# Nanobody design against a bacterial cation transport regulator

The target was a bacterial protein annotated as a cation transport regulator, possibly a single domain of it.

Target sequence: MPYKTIKDLPEGVQHVLPHHAQEIYRAAYNNAHSQYFKKDTRRDPEDSLEEICHRVAWGAVKVVYRKNAQGKWVEK

Starting nanobody: EVQLVESGGGVVQPGGSLRLSCVASRITVRRTMMAWYRQTPGNQRDWLATIPPDGDTLYADSVKGRFTVSRDNAKNTVYLQMNSLRPEDTALYYCRDWTHNYWGQGTLVTVSS

Computed backbone of the complex, before any changes:
Amino acid sequence: MPYKTIKDLPEGVQHVLPHHAQEIYRAAYNNAHSQYFKKDTRRDPEDSLEEICHRVAWGAVKVVYRKNAQGKWVEK
Amino acid sequence: EVQLVESGGGVVQPGGSLRLSCVASRITVRRTMMAWYRQTPGNQRDWLATIPPDGDTLYADSVKGRFTVSRDNAKNTVYLQMNSLRPEDTALYYCRDWTHNYWGQGTLVTVSS
């Protein structure tokens, strides 16, 4: 399901990631959701739309951010 | 239909440890954002920890250093190792599939002397 605001993101994302990283997560999730929802009306359980969207979103965040030695998420 | 079955709850003294298990069916935990929550009566469910598909775990400040989330992909199971338990950790503990938005029924943890 697409996320209308960052407040709808998974709590781990909201509570741990910087605000800009949350924006990246939301945008990447929603873009993937739109792209794959329109192209595929049947889903393999192992390739569910939600799995793809969360994987794409998390990956997009990790292109820009990393966890440092103190466990904080910082820009690369 | 997805089923998440939590277990491992019980009564423990302060300072003790418990390991909770969440066995999943009809999803693959390796591909899924899995999370643990807890709830006391009259309150919202509190997020505790998340394990994403890549295994780069996230923790709420209230449990960081005491709780560890992990998974066993072969058993399709997620764990919550809880150490240094306190009376305020008394709650009903839930496993959640954040990817597909499913919840388990919960397992009760009571920390009291």
């Amino acid at each position: 399901m697409p996320y209308k605001t960052i407040k709808d993101l998974p709590e781990g994302v909201q509570h741990v990631l910087p605000h800009h990283a949350q924006e990246i997560y939301r945008a990447a999730y929603n873009n993937a959701h739109s792209q794959y929802f329109k192209k595929d009306t049947r889903r393999d359980p192992e390739d569910s739309l939600e799995e793809i969207c969360h994987r794409v979103a998390w990956g997009a965040v990790k292109v820009v951010y990393r966890k440092n030695a103190q466990g904080k998420w910082v820009e690369k | 239909e997805v089923q998440l079955v939590e277990s491992g709850g019980g009564v423990v003294q302060p300072g003790g440890s418990l390991r909770l298990s969440c066995v999943a069916s009809r999803i693959t935990v390796r591909r899924t954002m899995m999370a643990w929550y807890r709830q006391t009566p009259g309150n919202q469910r509190d997020w505790l920890a998340t394990i994403p598909p890549d295994g780069d775990t996230l923790y709420a400040d209230s449990v960081k250093g005491r709780f560890t989330v992990s998974r066993d992909n072969a058993k399709n199971t997620v764990y919550l190792q809880m150490n240094s338990l306190r009376p305020e950790d008394t709650a009903l503990y839930y496993c959640r599939d954040w990817t597909h938005n499913y919840w388990g029924q919960g397992t009760l943890v009571t920390v009291s002397s």

The site was largely helical. On the target, Gly12, Val16, Trp58 and Trp73 offered nonpolar surface, Lys62 and Lys67 positive charge, and Glu11, Glu46, Asp47, Glu50 and Glu51 negative charge. The starting nanobody engaged it through all three CDRs and framework residues Tyr37 and Trp47.

All structures and binding outcomes here came from computational prediction, and none was measured experimentally. Numbering is sequential along each chain, not by an antibody scheme. Every change was made in the nanobody and compared with the parent sequence, the best design up to that point.

## 1. Pro52Leu and Thr57Ile

Together, the CDR2 changes Pro52Leu and Thr57Ile were predicted to be strongly beneficial. Leu52 lay against target Trp58 as proline had, while Ile57 lost the backbone hydrogen bond to target Lys67. Nanobody Asp56 shifted from target Lys67 and Trp73 toward Trp58. Leucine may have covered the indole ring better, but neither change was isolated. This variant became the parent sequence.

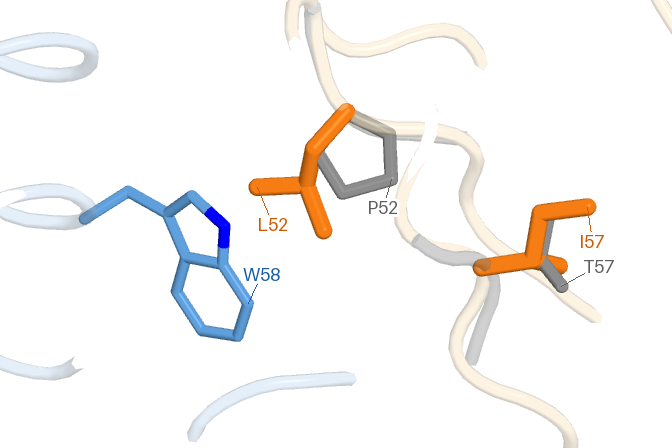
Pro52Leu and Thr57Ile with target Trp58, showing old side chains in gray, new ones in orange and target residues in blue. These views use one predicted model apiece and draw its polar contacts as dashes; the description keeps to bonds found in a majority of the models.

## 2. Tyr59Ser

Tyr59Ser, in CDR2, was predicted to be strongly deleterious and was dropped. Tyrosine had only grazed target Val16, and serine made no stable target contact. Nanobody Asp54 and Asp56 lost their hydrogen bonds to target Trp58, suggesting that the ring mattered indirectly, perhaps by supporting the loop.

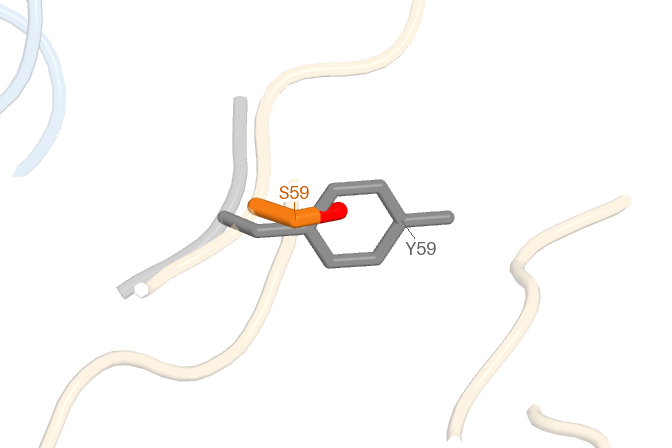
Tyr59Ser, with no target residue near enough to draw.

## 3. Trp98Tyr and Thr99His

The CDR3 pair Trp98Tyr and Thr99His had a strongly deleterious predicted effect and was not kept. Tyr98 retained target Pro10 and the hydrogen bond to Glu11, but lost Tyr3, Leu9 and His54. His99 still rested on target Glu50 and Glu51, while nanobody His100 lost its hold on target Ser48 and Glu51. Either change could have been responsible.

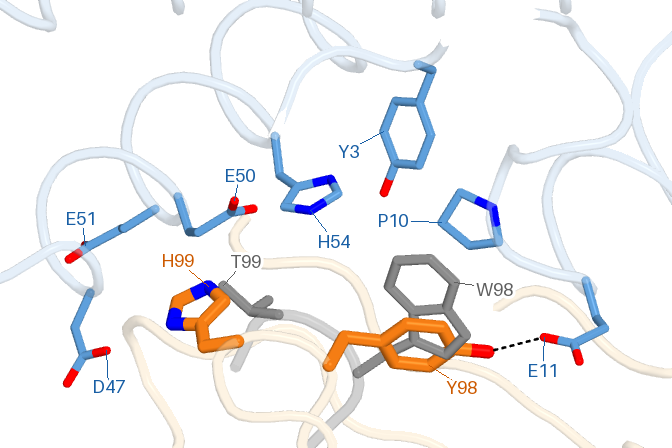
Trp98Tyr and Thr99His with target Tyr3, Pro10, Glu11, Glu50, Glu51 and His54.

## 4. Asp54His

Asp54His, in CDR2, was predicted to be strongly deleterious and was discarded. Aspartate had formed a salt bridge with target Lys62 and a hydrogen bond with Trp58. The variant could not be placed reliably on the target, plausibly because histidine lacked the negative charge to pair with lysine.

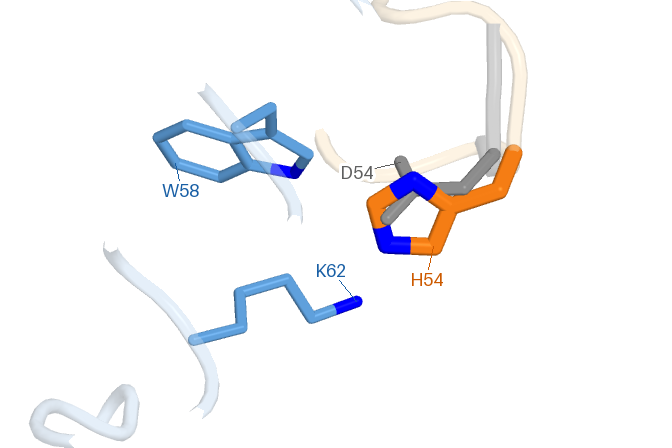
Asp54His, laid onto the parent's pose, with target Trp58 and Lys62.

## 5. Asp54Ile

For Asp54Ile, the predicted effect was strongly deleterious, leaving the parent sequence in place. Again no trustworthy binding mode emerged. Isoleucine could replace neither the salt bridge to target Lys62 nor the hydrogen bond to Trp58, and nonpolar bulk apparently did not compensate.

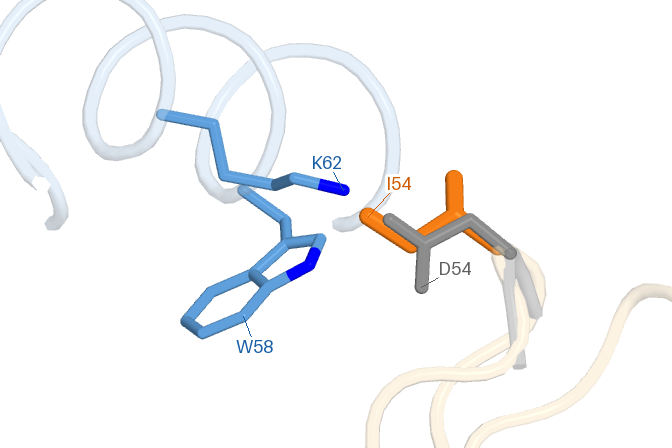
Asp54Ile, laid onto the parent's pose, with target Trp58 and Lys62.

## 6. Thr32Ser

Thr32Ser, in CDR1, was predicted to be beneficial and was carried forward. Both residues merely brushed target Glu51, but nanobody His100 gained a hydrogen bond to that glutamate. Removing a methyl group may have let the loops settle, although the direct contacts did not explain the gain.

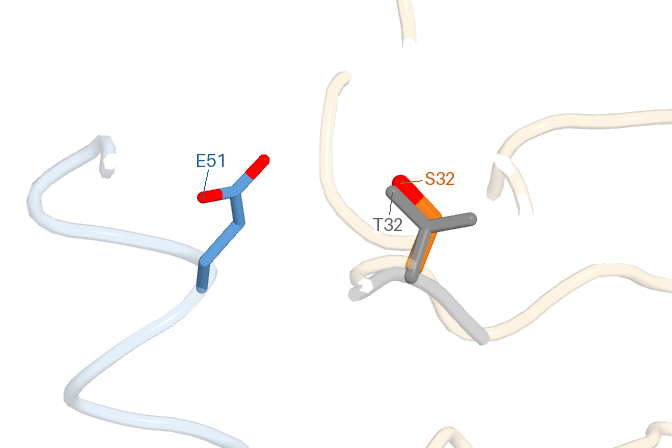
Thr32Ser with target Glu51.

## 7. Trp98Asp

The CDR3 change Trp98Asp was predicted to be beneficial and joined the parent sequence. Tryptophan had leaned on target Leu9, Pro10 and His54 and hydrogen-bonded to Glu11, whereas aspartate only skimmed Pro10 and His54. Elsewhere, nanobody Arg31 gained a hydrogen bond to the target's Glu46 backbone, and nanobody Asp56 and Ile57 engaged target Lys67. Hydrogen bonds from nanobody Tyr37 to target Glu11, and from Asp54 and Asp56 to target Trp58, disappeared. The benefit may therefore have come from reseating the interface.

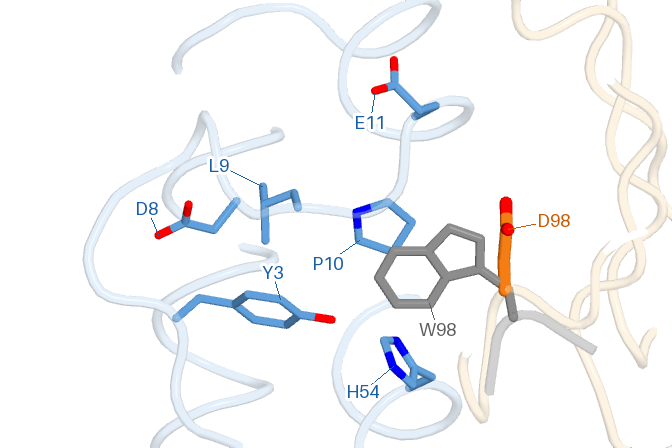
Trp98Asp with target Tyr3, Asp8, Leu9, Pro10, Glu11 and His54.

## 8. Tyr59Phe

Tyr59Phe was predicted to be neutral, and tyrosine stayed. Phenylalanine made the same glancing contact with target Val16. Read alongside Tyr59Ser, this suggested that the ring was useful and its hydroxyl dispensable.

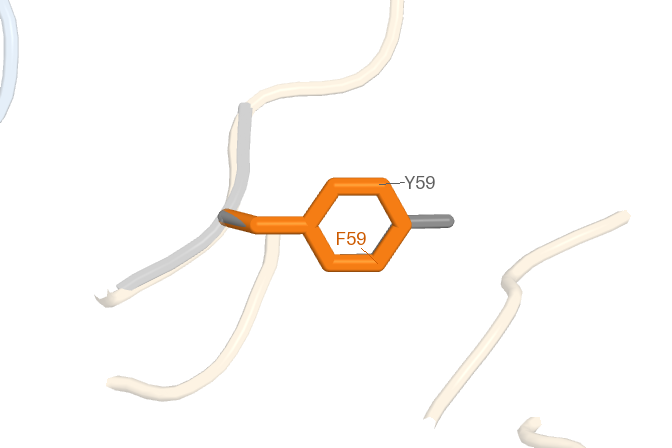
Tyr59Phe, with no target residue within drawing range.

## 9. Leu52Ala

Shortening the side chain with Leu52Ala was deleterious in the prediction, so leucine remained. Alanine still met target Trp58, but presumably covered less of it. Nanobody Asp56 traded its salt bridge with target Lys67 for contact with Trp58, and nanobody Met33 lost target Pro10.

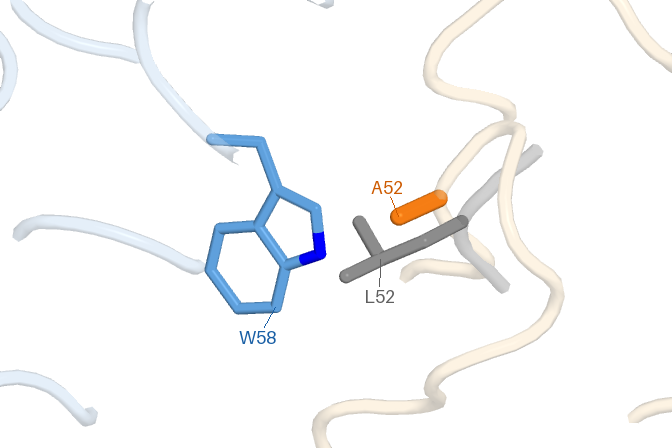
Leu52Ala with target Trp58.

## 10. Arg31Lys and Asp56Tyr

Combining Arg31Lys in CDR1 with Asp56Tyr in CDR2 was predicted to be strongly deleterious, and neither was kept. Arginine had formed salt bridges with target Glu46, Asp47 and Glu51, despite lying near the positive Arg55. Lysine retained only the bridge to Asp47 and nonbonded contact with Glu51. Tyr56 lay against target Trp73 but gave up the bridges to Lys62 and Lys67. Lost charge pairing was a likely cause, though the cost could not be divided between the changes.

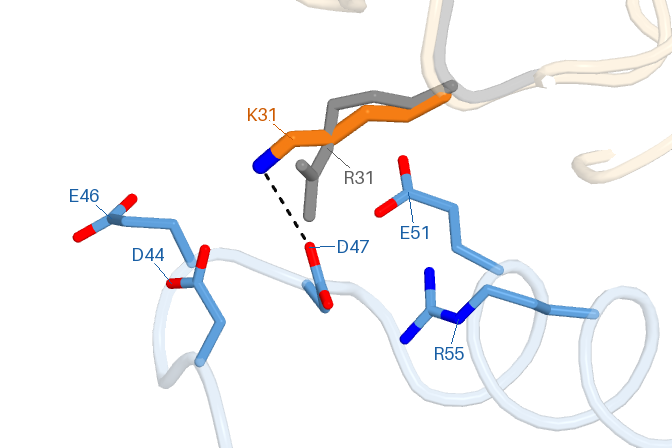
Arg31Lys with target Asp44, Glu46, Asp47, Glu51 and Arg55.

## 11. Leu58Gln

Leu58Gln, in CDR2, was predicted to be deleterious and was set aside. Leucine had nestled among target Gly12, Val16, Trp58 and Trp73, while glutamine kept only Val16. A polar amide probably suited this hydrophobic hollow poorly.

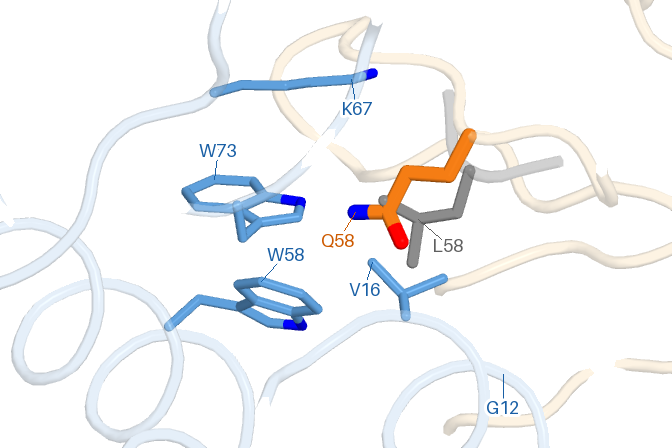
Leu58Gln with target Gly12, Val16, Trp58, Lys67 and Trp73.

## 12. His100Tyr

The predicted effect of His100Tyr, in CDR3, was deleterious, and histidine was retained. Histidine had hydrogen-bonded to target Ser48 and rested on Glu51. Tyrosine lost Ser48 but touched Asp47, Glu50 and Glu51, hydrogen-bonding to Glu51 and the Asp47 backbone. These broader contacts did not explain the decline.

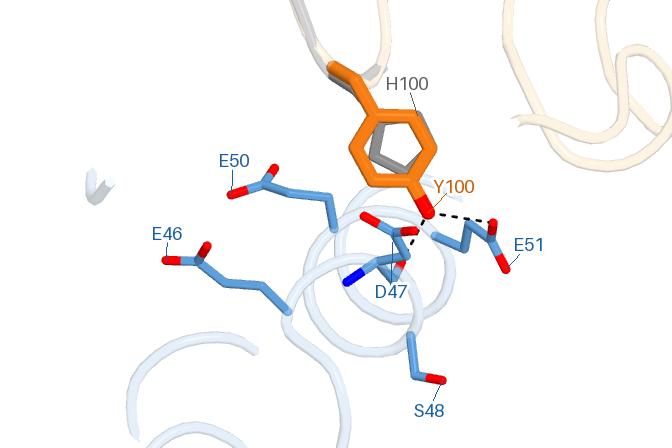
His100Tyr with target Glu46, Asp47, Ser48, Glu50 and Glu51.

## 13. Ser32Asn and Leu58Ala

Ser32Asn with Leu58Ala was predicted to be strongly deleterious and went no further. Asn32 gained a hydrogen bond to target Glu51, but Ala58 withdrew from the hydrophobic hollow, scarcely reaching target Val16. Nanobody Trp47 also lost target Glu11, Gly12 and Val16. The vacated hollow seemed the likelier cause, although the asparagine was not tested alone.

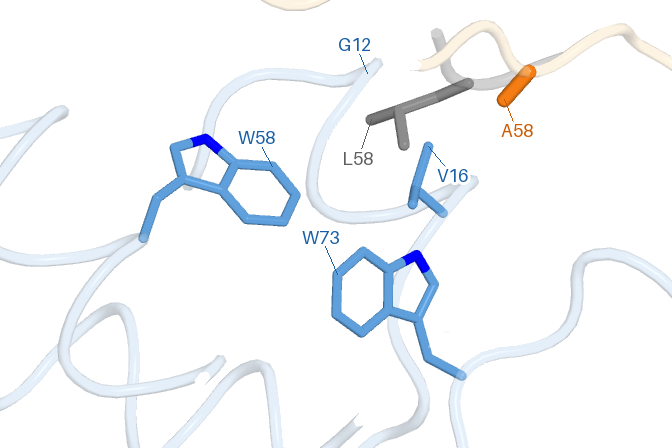
Leu58Ala with target Gly12, Val16, Trp58 and Trp73.

## 14. Thr99His

On its own, Thr99His was predicted to be strongly deleterious, so threonine stayed. Threonine had fitted against target Glu50, Glu51 and His54. Histidine kept Glu50 and hydrogen-bonded to target Tyr3 and His54, but lost Glu51. Across the interface, nanobody Asp56 and Ile57 released target Lys67, and Leu58 left target Trp73. The larger ring may have displaced the nanobody, and could also have contributed to variant 3's outcome.

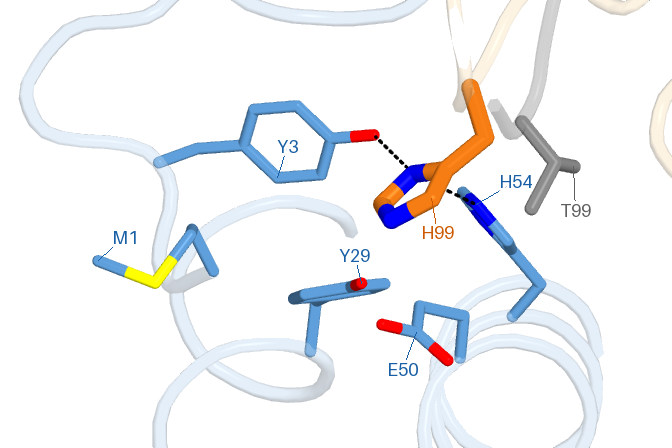
Thr99His, with the parent nanobody laid onto the new pose, beside target Tyr3, Tyr29, Glu50 and His54.

## 15. Arg31Gly and Asp54Arg

Paired, Arg31Gly and Asp54Arg were predicted to be strongly deleterious and were discarded. The modelled complex was too uncertain to assign contacts. Glycine removed the side chain that bridged target Glu46, Asp47 and Glu51, while arginine put positive charge where aspartate had paired with target Lys62. Either might have sufficed.

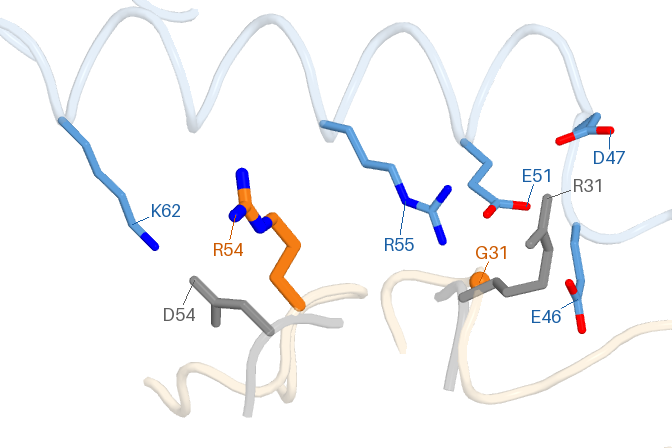
Arg31Gly and Asp54Arg with target Glu46, Asp47, Glu51, Arg55 and Lys62.

## 16. Asp54Leu

Asp54Leu gave a strongly deleterious prediction and was not adopted. No dependable binding mode was found. In this parent sequence, aspartate retained its salt bridge to target Lys62 but no longer hydrogen-bonded to Trp58, pointing to charge as the feature every replacement had lacked.

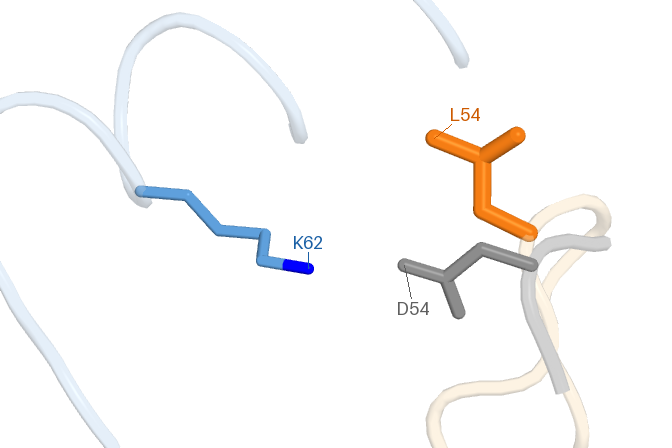
Asp54Leu with target Lys62.

## 17. Thr50Asn

Thr50Asn, in CDR2, was predicted to be neutral and was not carried forward. Both residues lay at the fringe of target Gly12, which may explain the tolerance. Nanobody Arg31 lost its hydrogen bond to the target's Glu46 backbone without evident cost.

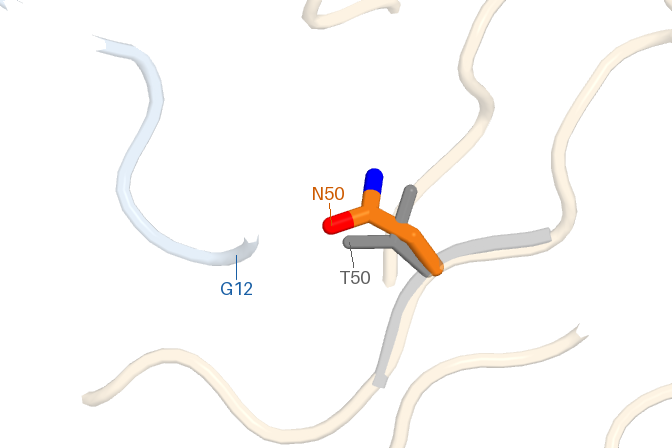
Thr50Asn with target Gly12.

## The resulting design

The best design carried Thr32Ser, Pro52Leu, Thr57Ile and Trp98Asp. It was predicted to bind far better than the starting nanobody, with a confidently modelled interface.

Final nanobody: EVQLVESGGGVVQPGGSLRLSCVASRITVRRSMMAWYRQTPGNQRDWLATILPDGDILYADSVKGRFTVSRDNAKNTVYLQMNSLRPEDTALYYCRDDTHNYWGQGTLVTVSS

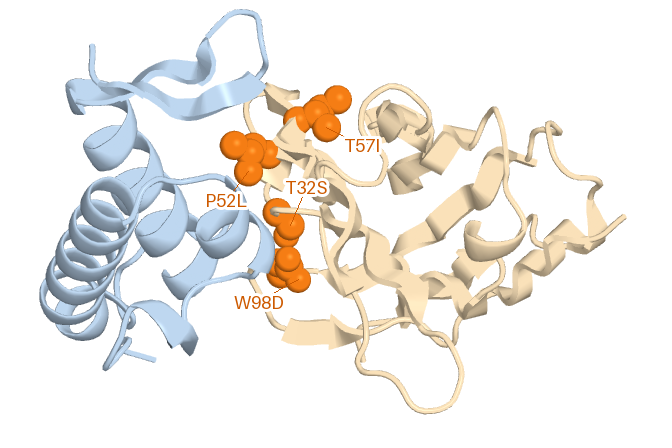
The final complex, with the target in pale blue, the nanobody in pale orange and side chains differing from the start as orange spheres.

## What the target wants from a binder

The predictions favored a hydrophobic core flanked by complementary charges. Nanobody Leu58 filled the hollow formed by target Gly12, Val16, Trp58 and Trp73, with nanobody Trp47 alongside and Leu52 covering target Trp58. Shrinking Leu52 or making position 58 polar was disfavored.

The clearest predicted preference was for nanobody Asp54 opposite target Lys62, where histidine and hydrophobic residues were best avoided. Nanobody Asp56 paired with target Lys62 and Lys67, and nanobody Arg31 with the acidic patch around target Asp47, although these were only changed in combination.

In CDR3, the predictions favored compact Thr99 over histidine, His100 over tyrosine, and Asp98 over tryptophan. Elsewhere on the nanobody, they favored a small serine at 32 and an aromatic ring at 59, while position 50 accepted threonine or asparagine. Extra contacts alone were a poor guide to predicted binding, especially when they displaced the charge pairs or the hydrophobic core.